Side-chain recognition between a minibinder and acylphosphatase

The target is an acylphosphatase from Alphaproteobacteria.

Target sequence: MSSADHGSVRVRISGRVQGVGFRAWTEREAQLRNLSGWVMNTPGGDVEALFAGPADRVEDMLAACGKGPRLASVKTVEVIGTGEESPEPFTIRAK

Starting minibinder sequence: RRIRRFIELLRQKRPFRLGGRLFLPFEFEKGSPVAVAAEDPEEAAEKLKEFGNDEAYDYYFNQ

Here is the predicted structure of the unmutated complex.
């Protein structure tokens, strides 16, 4: 329990978020913050992501997802899970 | 240890600003924490109307 403040959050992001460079943008932003996790498009037209790392960095990443890349129009950000592990490098998952 | 500040803010059903975006939390069926994300209150109101959530719209904009 004495480790650095660390957390993980799984989110679903809705809006005009597929076909606008969202996943590539997410990967870059997560890497800049030294976060692990993943991002993917969902069949329903949303983007789903897991962000894990220092809590303040995860929070910054979630706030950034509220805006997204220039061509995106984010409507909602929904937290669908917490505490999942992902120690691996941040990745873009299949389509 | 406020690892979950964002999630806690989502549950308080009050507007908050983080990272230059305005978030208006609302409950979407069955309690997942969710918020509309917007640049300003005007955009947030538009997104709530488009979403069709009259209760959330009234809560934030019809006092």
């Amino acid at each position: 329990m004495s480790s650095a403040d660390h957390g993980s959050v799984r989110v679903r992001i809705s809006g005009r978020v597929q076909g606008v460079g969202f996943r590539a943008w997410t990967e870059r932003e997560a890497q800049l913050r030294n976060l692990s996790g993943w991002v993917m498009n969902t069949p329903g037209g949303d983007v789903e992501a897991l962000f894990a790392g220092p809590a303040d960095r995860v929070e910054d990443m979630l706030a950034a997802c509220g805006k997204g890349p220039r061509l995106a129009s984010v409507k909602t950000v929904e937290v669908i899970g917490t505490g999942e592990e992902s120690p691996e490098p941040f990745t873009i998952r299949a389509k | 240890r406020r690892i979950r500040r964002f999630i806690e803010l989502l549950r308080q059903k009050r507007p908050f600003r983080l990272g230059g975006r305005l978030f208006l939390p609302f409950e979407f069926e069955k309690g997942s924490p969710v918020a509309v994300a917007a640049e300003d209150p005007e955009e947030a109101a538009e997104k709530l109307k488009e979403f069709g959530n009259d209760e959330a719209y009234d809560y934030y904009f019809n006092q």

All structures and outcomes described here are predictions from a structural model, and none has been verified by measurement.

The first mutant carries F23→I in the binder's second strand, and its predicted binding falls below that of the starting design. F23 lies against G66 in a helix of the target, and with isoleucine the binder has no reliably modelled position. Glycine leaves the helix backbone exposed, and a flat ring probably covers it better than a shorter, branched side chain. The starting sequence remains the working design.

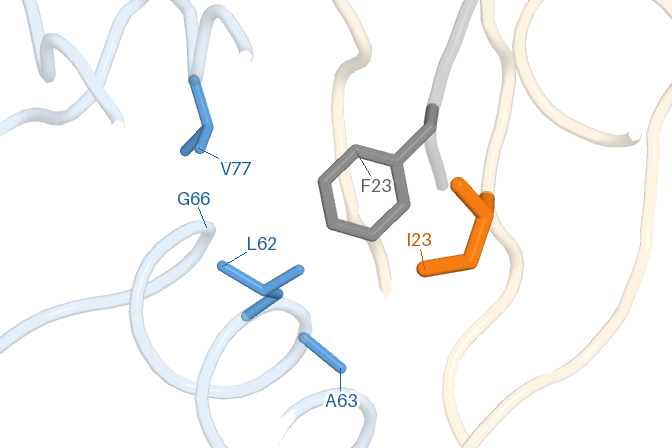
F23→I near target L62, A63, G66 and V77, with the old side chain in gray, the new one in orange and target residues in blue. Throughout, dashed lines are the polar contacts of just the one model drawn; the text counts only contacts that most of the models share.

The predicted effect of F51→L, in the binder's second helix, is strongly favorable. Phenylalanine touches only target K75, whereas leucine meets both K75 and its strand neighbor T76. The smaller, nonplanar side chain may fit more closely against the lysine's hydrocarbon stem and the threonine. L51 enters the working design.

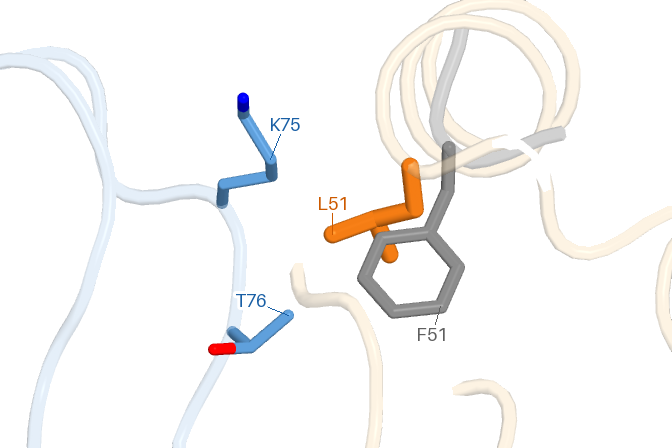
F51→L beside target K75 and T76.

Relative to the working design, V34→Y and A37→F together greatly weaken the modelled association. Both lie in the binder's third strand, which pairs with a strand of the target. V34 rests on target T76 and E78, while A37 sits against target G66 and shares a backbone hydrogen bond with K75. No dependable complex emerges for the mutant. Large rings could hold the paired strands apart, although neither mutation can be blamed individually. Both are discarded.

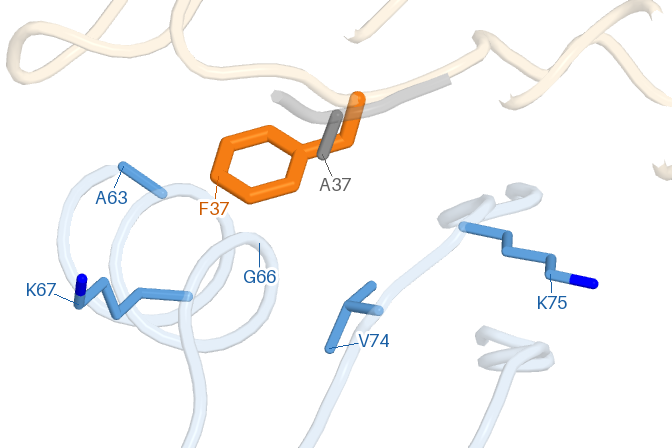
A37→F with target A63, G66, K67, V74 and K75.

Introduced into the binder's second strand, R21→T is predicted to leave binding about the same. Arginine hydrogen-bonds to the backbone of target G66 and leans on G66 and K67, bringing two positive charges close together. Threonine still touches G66 but bonds to the backbone of target A63, and binder E39 gains a salt bridge to K67. The improved electrostatics may simply offset the lost packing. The working design keeps R21.

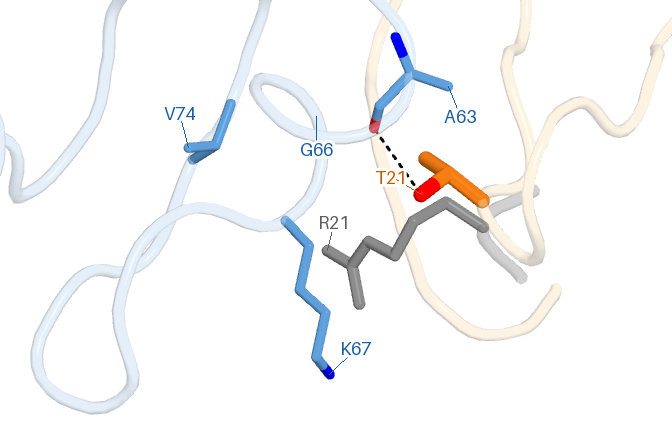
R21→T with target A63, G66, K67 and V74.

The prediction for V36→S, in the binder's third strand, places it below the working design. Valine and serine alike only graze target K75 and T76, so the contacts do not explain the loss. Valine favors strand conformations more than serine does and may help keep this segment in shape. V36 stays.

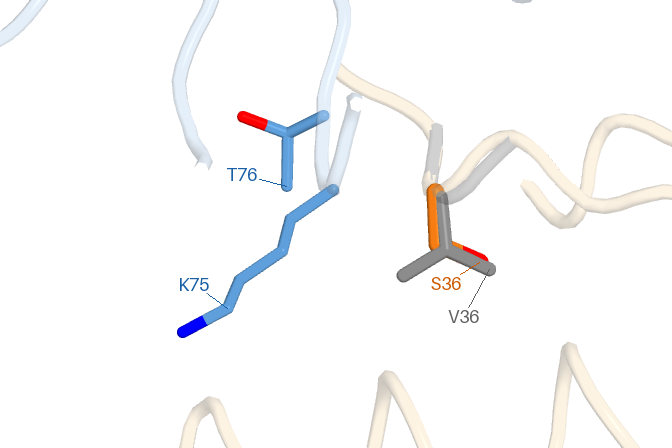
V36→S beside target K75 and T76.

The computed effect of combining F6→L and I7→D in the binder's first helix is strongly unfavorable. F6 lies against target E59 and L62, and I7 against target V79; the double mutant cannot be placed on the target with confidence. Aspartate would bring a charge to a nonpolar contact, and leucine offers less surface than phenylalanine. Either or both could be responsible, and neither is retained.

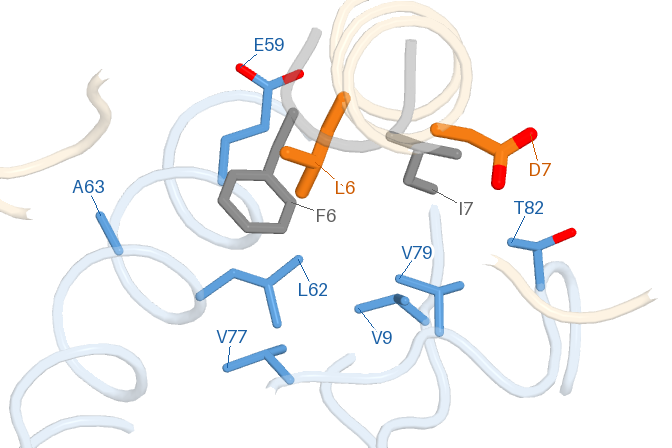
F6→L and I7→D among target residues including E59, L62, V77 and V79.

Compared with the working design, R21→V strengthens the predicted association. Valine keeps the contact with target G66, gives up the backbone hydrogen bond and removes the positive charge beside target K67. Threonine also removes that charge without a net benefit, so relief of repulsion seems insufficient as an explanation. The two replacements have nearly the same shape, which suggests that a methyl group suits this site better than a hydroxyl, perhaps because it sheds water more easily. V21 is carried forward.

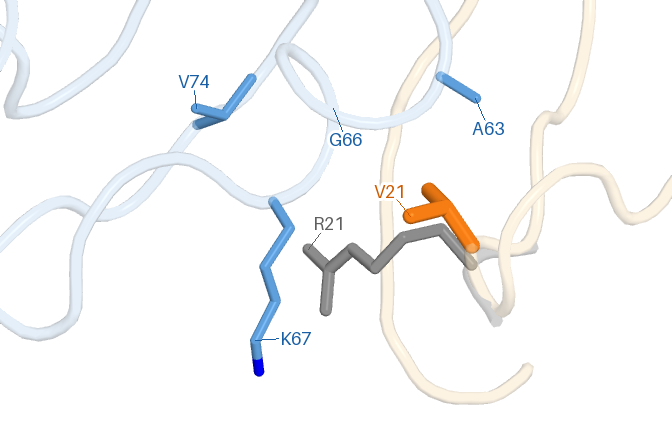
R21→V with target A63, G66, K67 and V74.

Made again, now alongside V21 and L51, the binder mutation F23→I sharply loosens predicted binding. Here the ring covers target A63 as well as G66, and isoleucine again yields no trustworthy bound arrangement. A loss in two backgrounds supports the idea that this helix face needs a broad side chain with enough reach. F23 is kept.

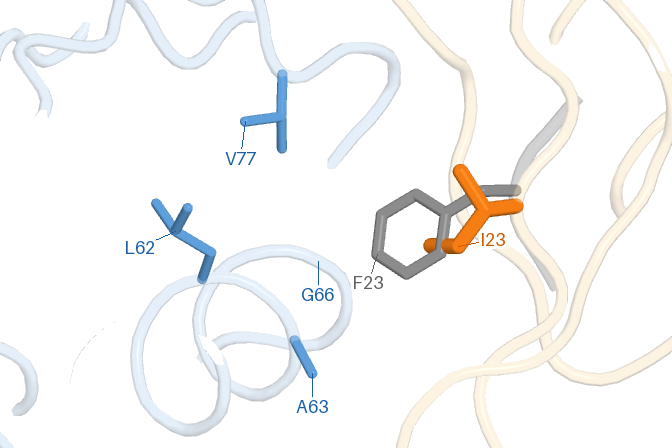
F23→I with target L62, A63, G66 and V77.

In predicted binding, L51→S ranks below the working design. Serine makes no lasting contact with the target, so the packing against K75 and T76 disappears, as does a salt bridge from binder E50 to target K75. Leucine may both cover the lysine and hold it where the glutamate can reach. It remains in place.

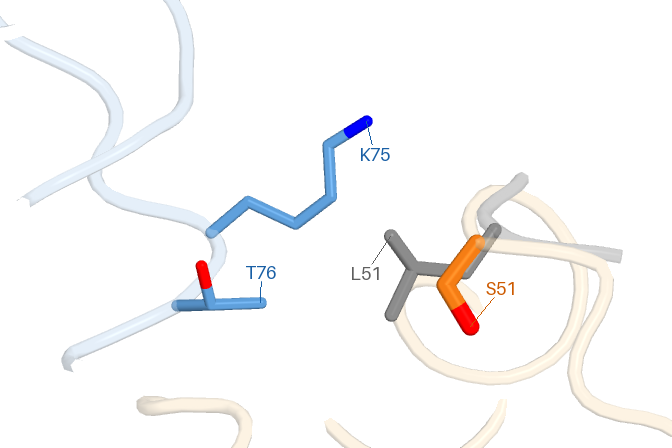
L51→S beside target K75 and T76.

The expected effect of I3→Y, in the binder's N-terminal loop, is essentially neutral. Isoleucine only brushes target A55 in the working design, and tyrosine settles against it more fully. The added contact with so small a side chain apparently counts for little, and I3 stays.

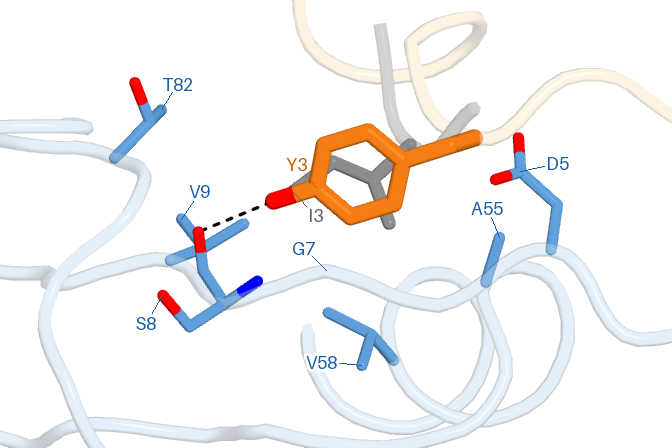
I3→Y among target residues including G7, V9, A55 and V58.

Relative to the working design, L51→D weakens the computed association. Aspartate touches target K75 and forms a salt bridge with it, but loses target T76. Binder E50 also loses its own bridge to K75, and binder R5 its contact with target E59. One ion pair thus seems merely to replace another at the cost of nonpolar packing. Leucine is retained, having fared better than an aromatic, a small polar and a charged residue.

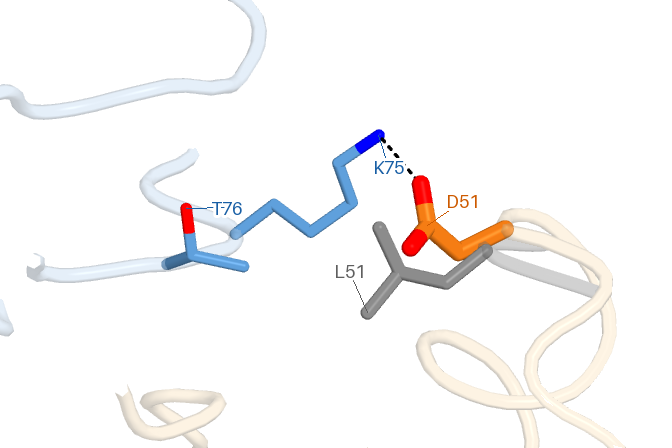
L51→D beside target K75 and T76.

Built into the binder's N-terminal loop, R4→L tightens predicted binding. Arginine scarcely reaches target E59, despite their opposite charges. Leucine nestles among target V9, A55, V58 and E59, while binder R5 gives up its packing against E59. Covering this largely hydrophobic patch is the likely source of the gain, and L4 joins the working design.

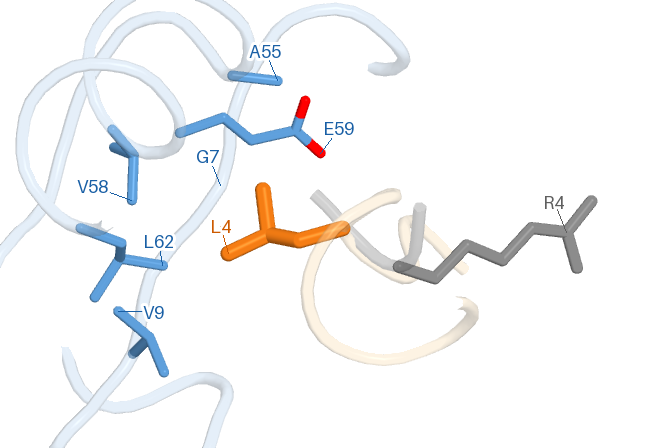
R4→L among target residues including V9, A55, V58 and E59.

The prediction for F23→W puts it about level with the working design. Tryptophan keeps the contacts with target A63 and G66 and extends to V77, while binder V21 picks up target K67. Binder F6, however, loses its contact with V77, so the larger ring may mostly take over surface that is already covered. The position appears to accept either aromatic residue, and phenylalanine stays.

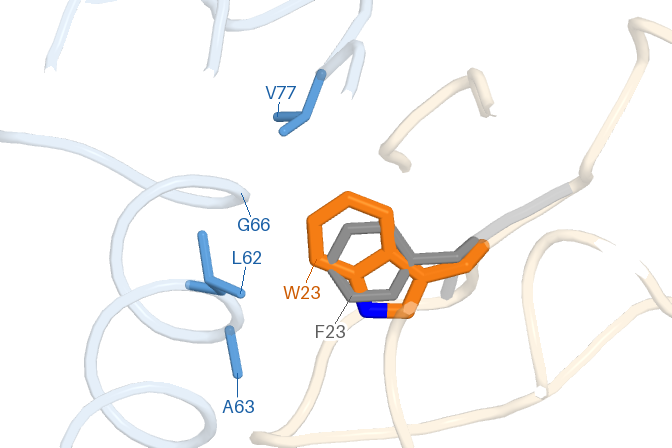
F23→W with target L62, A63, G66 and V77.

The joint effect of P33→L and K47→Y on predicted binding is favorable. In the loop before the binder's third strand, leucine preserves proline's backbone hydrogen bond with target V79 and adds packing against that residue. In the second helix, tyrosine rests on target K75 as lysine does, but lacks its hydrogen bond to the backbone of target V74. Elsewhere, binder F28 replaces S32 against target E78, binder V21 gains target K67, and binder F23 loses target A63. This mutant alone cannot apportion the gain, and both mutations are carried forward.

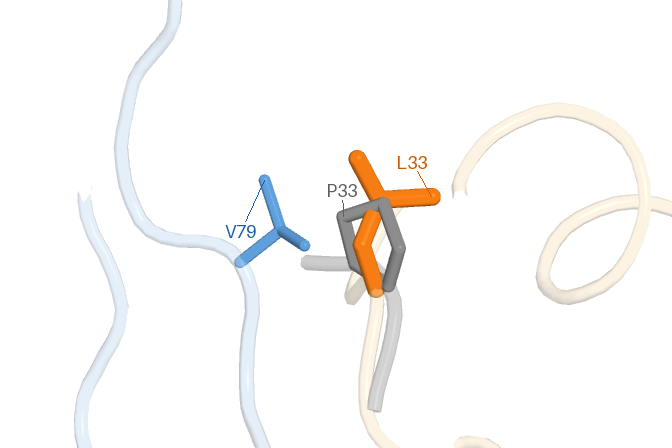
P33→L beside target V79.

Compared with the working design, G19→M does not appreciably alter the modelled association. Glycine, in the loop between the binder's first two strands, hardly meets target A63, whereas methionine lies across D60 and A63. The cost of ordering a flexible side chain, or of losing glycine from a turn, may cancel the added contact. G19 remains.

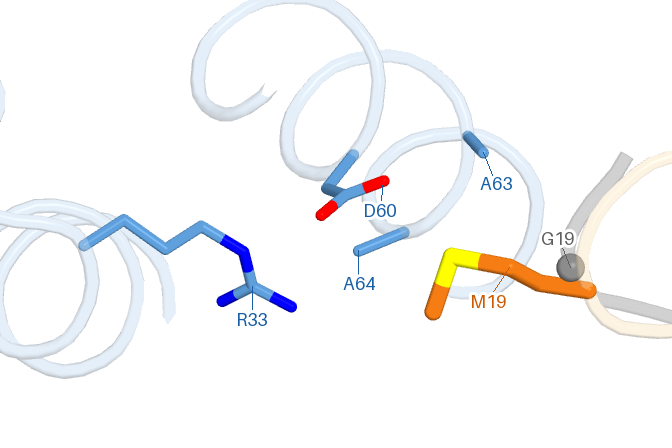
G19→M with target R33, D60, A63 and A64.

Introduced into the working design, the reversion Y47→K roughly preserves predicted binding. Lysine keeps the contact with target K75 and restores the hydrogen bond to the backbone of V74. Binder F23 and V34 pick up target A63 and T76, respectively, while binder V21 loses target K67. Because either residue serves at position 47 when L33 is present, the earlier paired gain probably comes mainly from P33→L. The working design keeps Y47.

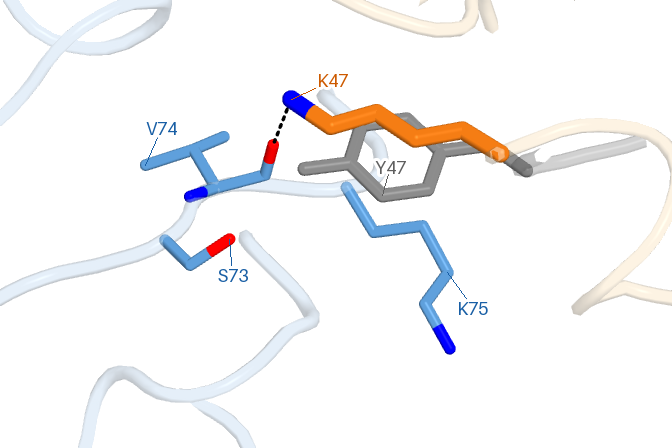
Y47→K with target S73, V74 and K75.

The best design overall carries R4→L, R21→V, P33→L, K47→Y and F51→L. Its interface is modelled with confidence, and its predicted binding ranks far above that of the starting design.

Final minibinder sequence: RRILRFIELLRQKRPFRLGGVLFLPFEFEKGSLVAVAAEDPEEAAEYLKELGNDEAYDYYFNQ

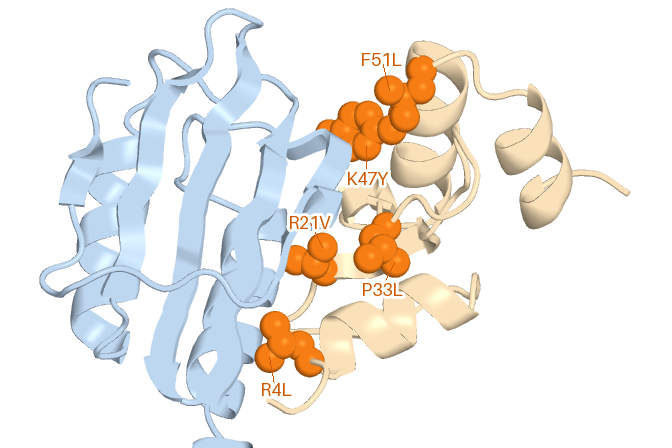
The final complex, with the target in pale blue, the binder in pale orange and the side chains that differ from the start as orange spheres.

The predictions favor a binder that pairs with the target's strand and flanks that pairing with well-fitted nonpolar side chains. Binder L33, A35 and A37 make backbone hydrogen bonds with target V79, V77 and K75, respectively. Leucine is preferred at binder position 51, against target K75 and T76, at position 4, against target V9, A55 and V58, and probably at position 33, against target V79. Over target G66, the binder does best with valine at 21 and an aromatic ring at 23. Binder F6, I7 and L10 together cover target L62, V77 and V79, while binder E39 and E50 form salt bridges with target K67 and K75.

The predictions disfavor isoleucine at binder position 23, serine at 36, and phenylalanine, serine or aspartate in place of leucine at 51. They also argue against placing large rings at 34 and 37 together, and against combining leucine at 6 with aspartate at 7. Position 47 accepts lysine or tyrosine, and the larger residues tried at 3 and 19 add contact without a predicted benefit. On this target, a nonpolar side chain of the right size in the right place is expected to do more than extra bulk or an added polar bond.